# Mutating a minibinder against UPF0301 protein ENK55_05030

The binder covers a largely hydrophobic patch of β-strands, bordered by loops rich in charged and polar side chains. This surface belongs to the target, UPF0301 protein ENK55_05030 from Actinomycetota, and the binder is a helical miniprotein of 82 residues. All structures and binding outcomes here are computed predictions, and none comes from an assay.

Target sequence: MADERSTTGRTGPAVEGSTAGRLLVATPILRDPNFHRTVLLMLEHHEEGALGIVLNRMVDQPVVDLLPAWGPFLAAPGRVFVGGPVQPETAIGIGYRPDSTSDPTWPSVLDGVGLVDLGKEPEEFPDLERLRVFAGYAGWGPGQLEFELAAGSWFVLDGHLGDVFTPKPESLWEEVVGRQRSRVRLYLHHPVDPRMN

Starting binder sequence: MRREGDFSIREQILIYSARPILKLFRAAGGNPDEWDRRFDRAEERLAALPPEERRAVEEELEEDLRELAAAFEAYLRRRRRR

A model of the two together, with the target as the first chain:
């Protein structure tokens, strides 16, 4: 991690407390309709800003109608998701490649999850197992995400492969939040201090 | 081993997002060749600049993406009317 500027796809040094590869989960304080009850996968977080993808906003547009060659790889339900309000004309492919550790040129964000160049042919990705296509993304300028975190707008939680490719976007927020509560309760029942939250 | 890894996530999104639109535009019978050259040139410019000097090219790419999407939508609208 220390000397990664020459061997990684990321530019600039990581900020302390970087959220890259983790989930941002909207708290009830966050009233912006673009982000109410959202769960985001953070792709980038550095001094110049941050970039994330909303995981749980689906629209009624089958991906195969736009990108038929990619049909076999689409995670259910195979629809387009809205990744955020910035540049809604952009089509962003997020894919899972289980053997990506054998490909050091694949800059994975989380456990074999990374960007897929949808302009290539699917045969160029022989180990691709899952794909989700997003329109647009969420962006933060310098210091903006850090301010929102300090204001309590977001929880930062560990992400799981199933979160990125959820088949049930309408349930994702409750599933992720419920998971955190369960883990906290397990710690609270530890023999040393049973009253801790 | 270095090409895909030389760009940040944001730069990859800007570059990769044009490509499926250009493919669809061509498949629908349009001619996006000038757009294709614009994006190729912008990618070359990004690659030639150190990361801290890329902001202006990125802003041009953002605008070019919006224009390409609008041009494609207008093309499809004209074709549907015929």
């Amino acid at each position: 991690m220390a000397d990664e500027r020459s061997t990684t796809g990321r530019t600039g040094p990581a900020v302390e407390g970087s959220t890259a590869g983790r989930l941002l989960v909207a708290t009830p304080i966050l009233r912006d309709p673009n982000f109410h009850r959202t769960v985001l996968l953070m792709l980038e977080h550095h001094e110049e800003g941050a970039l994330g993808i909303v995981l749980n906003r689906m629209v009624d547009q089958p991906v195969v109608d736009l990108l038929p060659a990619w049909g076999p790889f689409l995670a259910a339900p195979g629809r387009v998701f809205v990744g955020g309000p910035v540049q809604p004309e952009t089509a962003i492919g997020i894919g899972y490649r289980p053997d990506s550790t054998s490909d050091p040129t694949w800059p994975s964000v989380l456990d074999g999850v990374g960007l897929v160049d949808l302009g290539k042919e699917p045969e160029e990705f022989p180990d691709l197992e899952r794909l989700r296509v997003f329109a647009g993304y969420a962006g933060w300028g310098p210091g903006q995400l850090e301010f929102e975190l300090a204001a309590g707008s977001w929880f930062v939680l560990d992400g799981h492969l199933g979160d990125v490719f959820t088949p049930k976007p309408e349930s994702l927020w409750e599933e992720v939040v419920g998971r955190q509560r369960s883990r906290v309760r397990l710690y609270l029942h530890h023999p040393v201090d049973p009253r801790m939250n | 081993m270095r090409r895909e890894g030389d760009f940040s996530i944001r730069e990859q999104i800007l570059i990769y997002s044009a490509r499926p639109i250009l493919k669809l535009f061509r498949a629908a019978g349009g001619n996006p060749d000038e757009w294709d050259r614009r994006f190729d040139r912008a990618e070359e410019r990004l690659a030639a600049l150190p990361p801290e000097e890329r902001r202006a090219v990125e802003e041009e790419l953002e605008e070019d993406l919006r224009e390409l999407a609008a041009a494609f939508e207008a093309y499809l609208r004209r074709r549907r009317r015929r």

At the start, the binder's helix 1 lies across target strand residues L43, E44, L51, I92, L115 and Y137 and continues along the loop from D117 to E121. Its helix 3 meets the target loop carrying Q87 and E89. Every mutation is in the binder, and each trial is built on and compared with the template, meaning the best design so far.

## Helix 1, the N-terminal loop and their surroundings

Trial 1 makes Y16R in helix 1, where the tyrosine rests against target D117. The variant underperforms the template in silico. The arginine still touches D117 but forms no salt bridge, and binder Q12 loses its packing against target L115. A broad aromatic ring seems to suit this spot better than a flexible cation, even beside an aspartate.

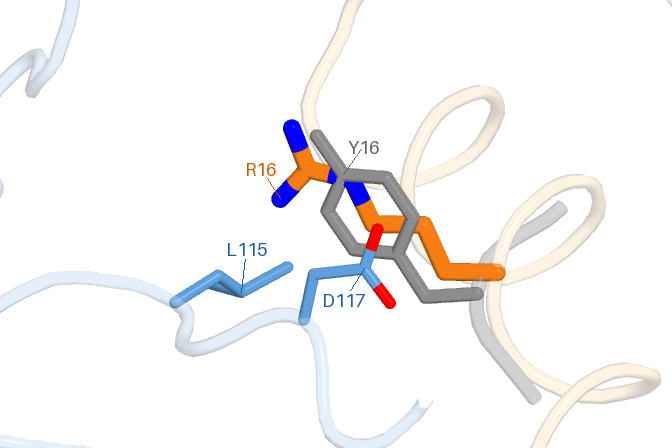
Y16R near target L115 and D117, with the old side chain in gray, the new one in orange and target residues in blue. Dashes in these pictures mark polar contacts in a single prediction; the text counts only contacts that most of the models share.

Trial 2 combines G5S/S8T in the N-terminal loop, where G5 grazes target T105 and S8 grazes target E44. Predicted binding is far weaker, and the binder cannot be placed reliably. Such light contacts do not explain the loss. Giving up a flexible glycine or adding a β-branched threonine could distort the approach to helix 1.

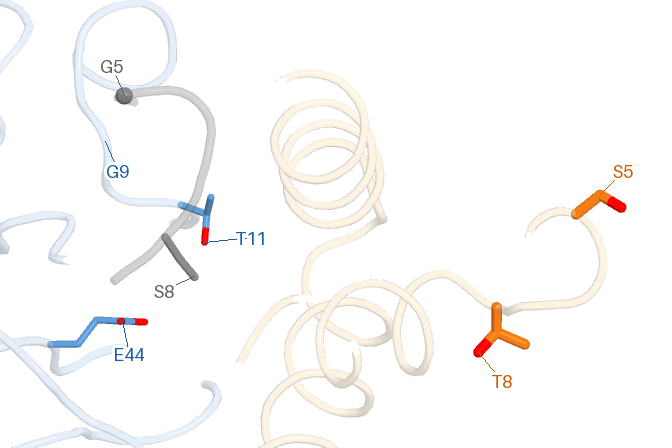
G5S/S8T laid onto the template's pose, with target G9, T11 and E44.

In trial 3, E4V/L65Y replaces a loop glutamate that forms a salt bridge with target K120 and a helix 3 leucine that brushes target Q87, E89 and T90. The pair underperforms by a wide margin in silico and yields no dependable pose. Valine cannot keep the salt bridge and tyrosine may crowd the target loop, but their effects cannot be separated.

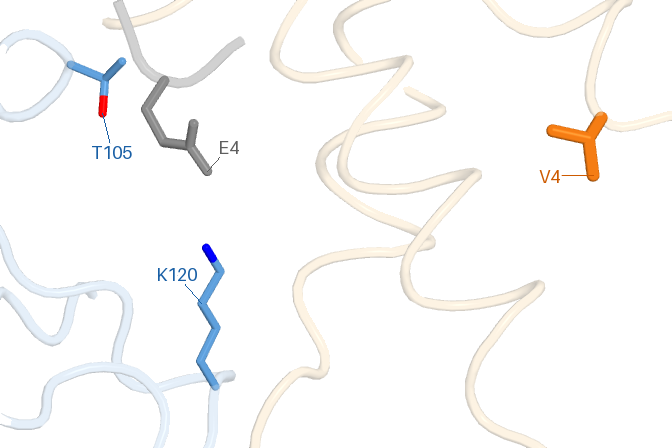
E4V on the variant laid onto the template's pose, with target T105 and K120.

Trial 4, I9A, changes a helix 1 residue that sits against target L43, E44 and L115 and hydrogen-bonds to E44 through the backbone. The variant is predicted to bind more weakly. Alanine keeps both links to E44 but reaches neither leucine. The pose shifts, and binder R19 loses its packing against target D117. A large aliphatic side chain is probably needed to cover this hydrophobic part of the sheet.

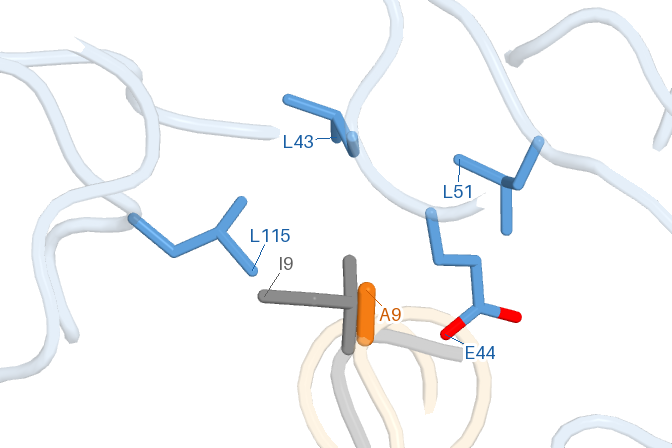
I9A with target L43, E44, L51 and L115.

## Helix 3 and the edges of the strand patch

Trial 5 pairs L65F/R66E in helix 3. Both original residues lightly touch target Q87 and E89, and L65 also reaches T90. The variant falls far behind the template in silico, with no well-defined placement. An aromatic ring at binder position 65 may be too bulky, and the charge reversal puts an acid near target E89, so either could contribute.

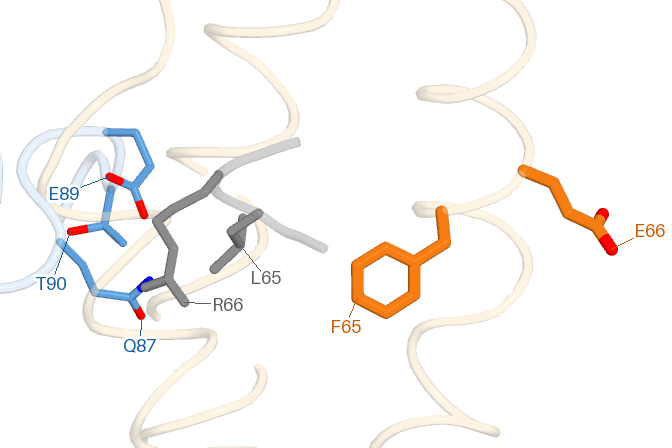
L65F/R66E laid onto the template's pose, with target Q87, E89 and T90.

Trial 6 is M1F/R66E, changing a terminal methionine with no lasting target contact and the same arginine beside target Q87 and E89. It is predicted to bind more weakly. F1 also finds no steady partner, while binder E66 lies close to the negative charge of target E89. Repulsion is a plausible cause, although R66E is not tested alone.

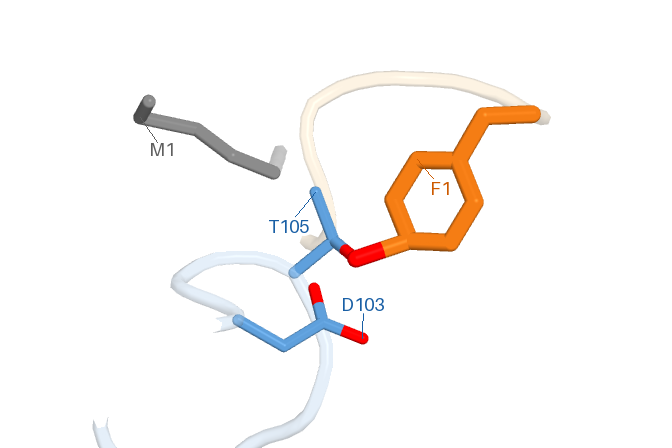
M1F, with the old binder laid onto the new pose, near target D103 and T105.

Trial 7 introduces R10N in helix 1, where the arginine lies against target L51 and makes a backbone hydrogen bond to target E44. The result is much weaker predicted binding and an uncertain pose. Arginine's long aliphatic stem can cover a leucine while its charged tip stays in polar surroundings. Asparagine is probably too short to do the same, and it is less favorable in a helix.

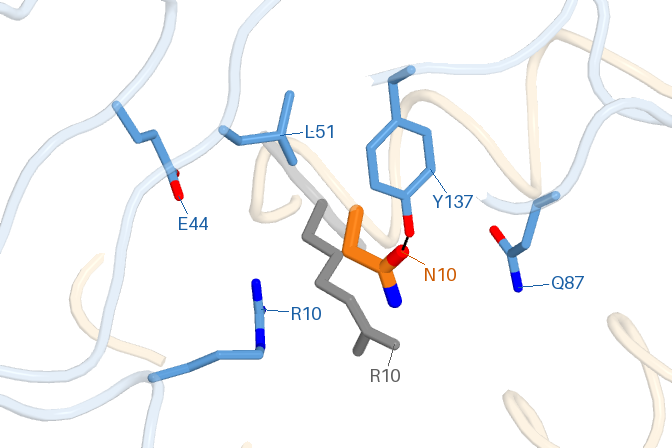
R10N in the binder, with the target's R10, E44, L51, Q87 and Y137.

With E62L, trial 8 alters a helix 3 glutamate that leans on target Q87 and shares a backbone hydrogen bond with it. This variant underperforms in silico. Leucine still meets Q87, but the hydrogen bond is gone, as is the packing of binder Q12 against target L115. A bulky nonpolar group may sit poorly against this polar loop.

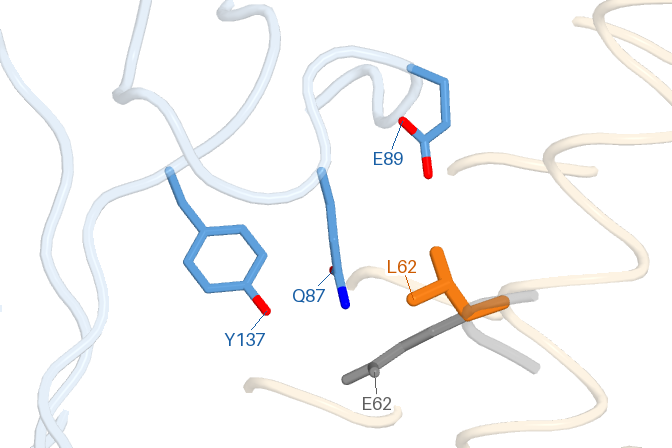
E62L with target Q87, E89 and Y137.

Trial 9 makes L24V, farther along helix 1, at a leucine that only skims target L66. The variant is predicted to bind far more weakly. Valine skims L66 too, so the contacts offer no explanation. Its lower helix propensity or altered packing within the binder might be responsible.

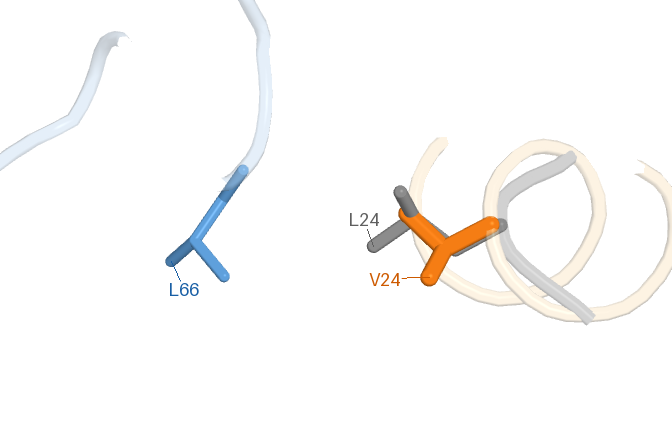
L24V beside target L66.

Trial 10 tests R66N, at the arginine in light contact with target Q87 and E89. It underperforms heavily in silico, and no trustworthy pose emerges. Every variant that replaces binder R66 gives up a positive charge near E89 and fares worse. That suggests a useful electrostatic role, although asparagine could also destabilize the helix.

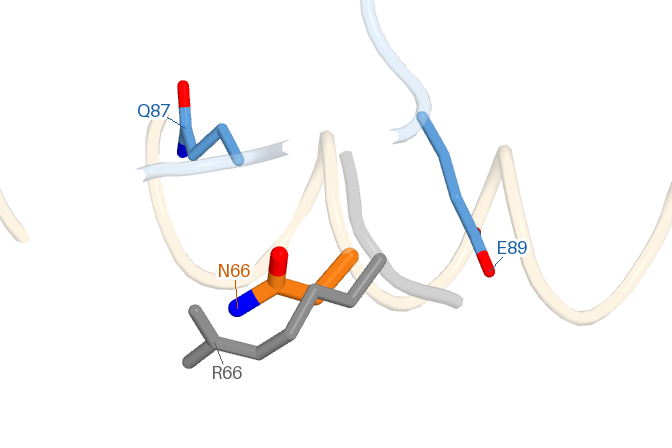
R66N with target Q87 and E89.

## The target loops around L118 and E89

Trial 11 brings P20E/L24P to helix 1, where P20 rests on target L118 and L24 just reaches target L66. Predicted binding is much weaker, and the binder's position is unresolved. Glutamate would bring charge to a hydrophobic contact, and the new proline could break the helix. The trial does not show which matters more.

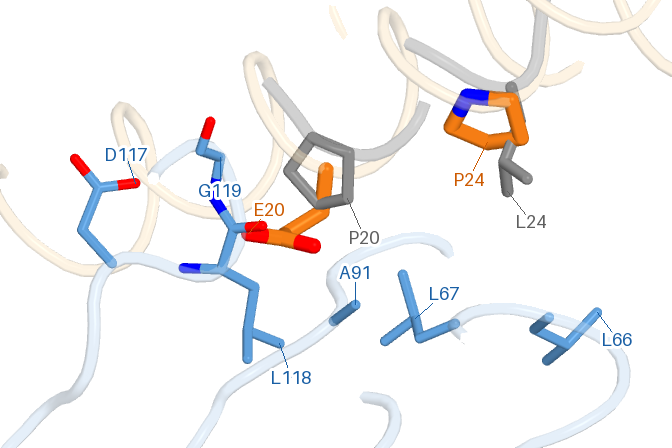
P20E/L24P laid onto the template's pose, with target L66, L67, A91, D117, L118 and G119.

Trial 12, A69N, changes a helix 3 alanine that sits against target E89. The design strongly underperforms in silico and has no reliable pose. The helix may pass too close to the target loop here to accept a larger, polar side chain.

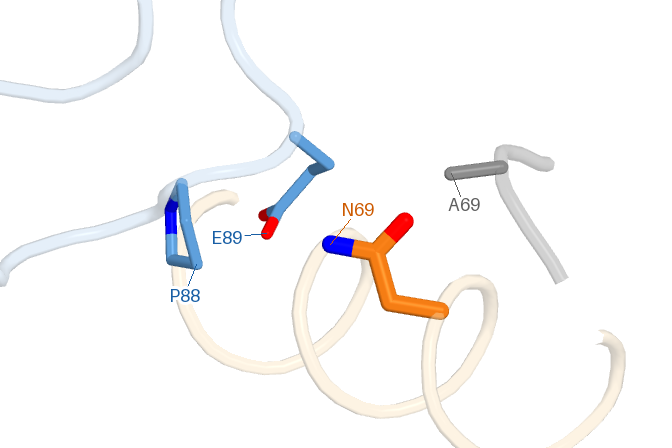
A69N laid onto the template's pose, with target P88 and E89.

Trial 13 joins E62D/A69R, at the glutamate bonded to target Q87 and the alanine against target E89. The pair is predicted to bind far more weakly, and its placement is uncertain. Arginine might be expected to pair with E89, but the result fits the idea that binder position 69 has little room. Aspartate, a poor helix former, may share the blame.

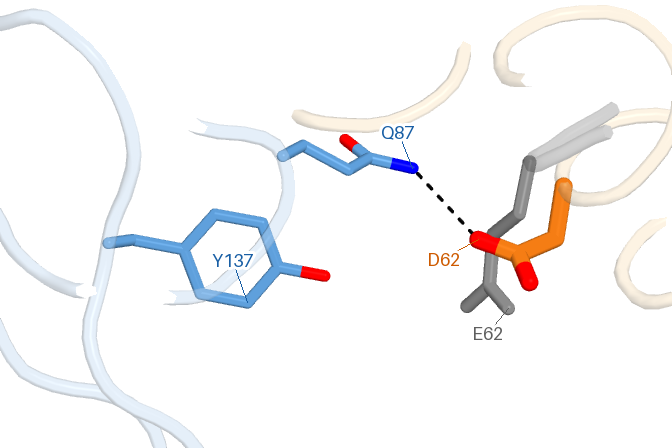
E62D with target Q87 and Y137.

Trial 14 makes E62A alone, at the same glutamate that lies against target Q87 and hydrogen-bonds to it. The variant outperforms the template in silico and replaces it, so E62A is carried forward. Alanine only grazes Q87 and E89, and the pose shifts. Binder L65 now packs against target E89, while binder I13 gains target T90 and leaves L115. Since leucine at position 62 is worse, removing the charge is not enough. A small, helix-favoring residue probably lets the binder settle more comfortably against the loop.

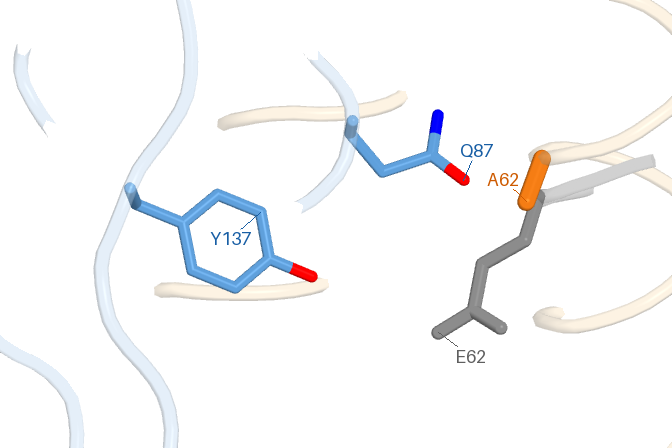
E62A with target Q87 and Y137.

## Helix 1 along the strands and the L118 loop

Trial 15 adds Q12K/P20V to the new template, in which Q12 lightly touches target L115 and P20 lies on target L118. This design is predicted to bind far more tightly and becomes the template, with both mutations retained. K12 only brushes target P107 and L115, whereas V20 contacts target A91 as well as L118. Binder Y16 gains packing with target L115, and binder R19 loses packing with target D117 and G119. Valine plausibly fills the hydrophobic site better and restores a backbone amide to the helix, but neither mutation is isolated, so the credit belongs to the pair.

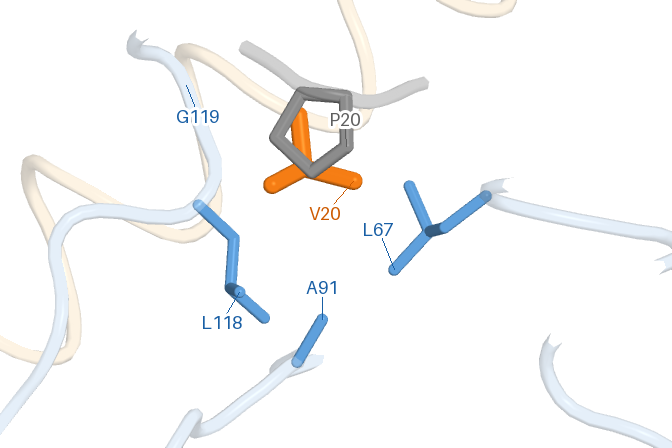
P20V with target L67, A91, L118 and G119.

Trial 16 tries R10F/S17Y. In the current template, binder R10 lies against target L51 and Y137 and hydrogen-bonds to Y137. S17 touches target T90 and hydrogen-bonds to the backbone of target A91. The variant underperforms sharply in silico, without a credible pose. Phenylalanine cannot supply the arginine's hydrogen bond, and tyrosine is probably too large for the serine's place. Either could disrupt the fit.

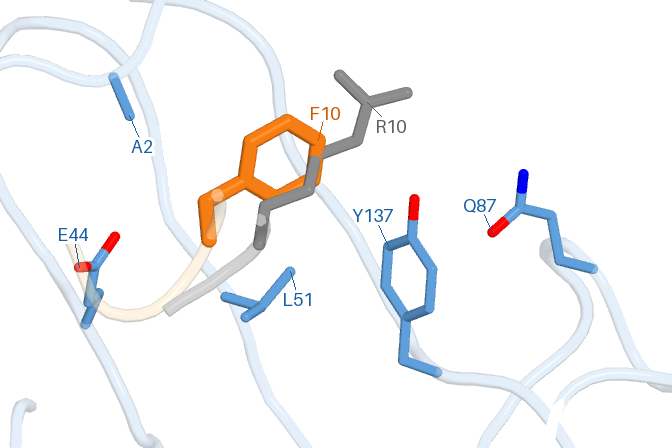
R10F with target A2, E44, L51, Q87 and Y137.

Trial 17 is S17E/A62G, changing the serine that meets target T90 and A91 and the alanine that, in this template, has a backbone hydrogen bond to target Q87. Much weaker binding is predicted. E17 touches and hydrogen-bonds to T90, but loses the bond to A91 and sits near the like charge of target E89. G62 keeps no steady contact.

In the shifted pose, binder R10 loses target L51 and Y137. Binder R19 meets target G119 but approaches the positive charge of K120, and binder K23 gains a hydrogen bond to the backbone of target L118. Charge repulsion and a glycine-loosened helix could both outweigh the new contacts.

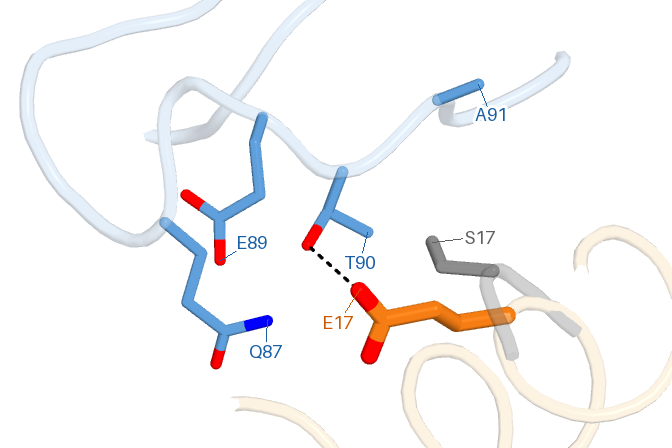
S17E with target Q87, E89, T90 and A91.

## The interface as a whole

The best design is the one from trial 15, carrying Q12K/P20V/E62A. It is predicted to bind far more tightly than the starting design, and its interface is modelled with confidence.

Final binder sequence: MRREGDFSIREKILIYSARVILKLFRAAGGNPDEWDRRFDRAEERLAALPPEERRAVEEELAEDLRELAAAFEAYLRRRRRR

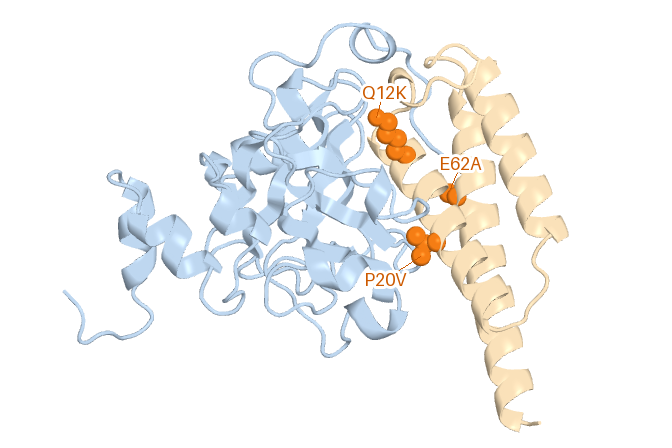
The final complex, with the target in pale blue, the binder in pale orange and side chains that differ from the start as orange spheres.

The predictions favor a helix that covers the target's strands with large aliphatic side chains. Binder I9 meets target L43, E44 and L51, and binder I13, never mutated here, meets L51, T90, I92 and Y137. Binder position 10 suits a long arginine that lies on target L51 and hydrogen-bonds to Y137. Position 16 prefers tyrosine to arginine against target L115, V116 and D117. Position 17 appears to need a small hydrogen-bonding residue beside target T90 and A91, and the best design has a compact hydrophobe at position 20 against target A91 and L118. At the rim, binder R19 and K23 form salt bridges with target D117 and E121.

Facing the target's Q87–E89 loop, the predictions favor alanine at binder positions 62 and 69, leucine at 65 and arginine at 66. They disfavor shortening binder I9 or R10, adding bulk against that loop, and placing acids near target E89. Lightly touching positions also deserve caution, since conservative changes such as L24V or G5S/S8T bring a large predicted loss.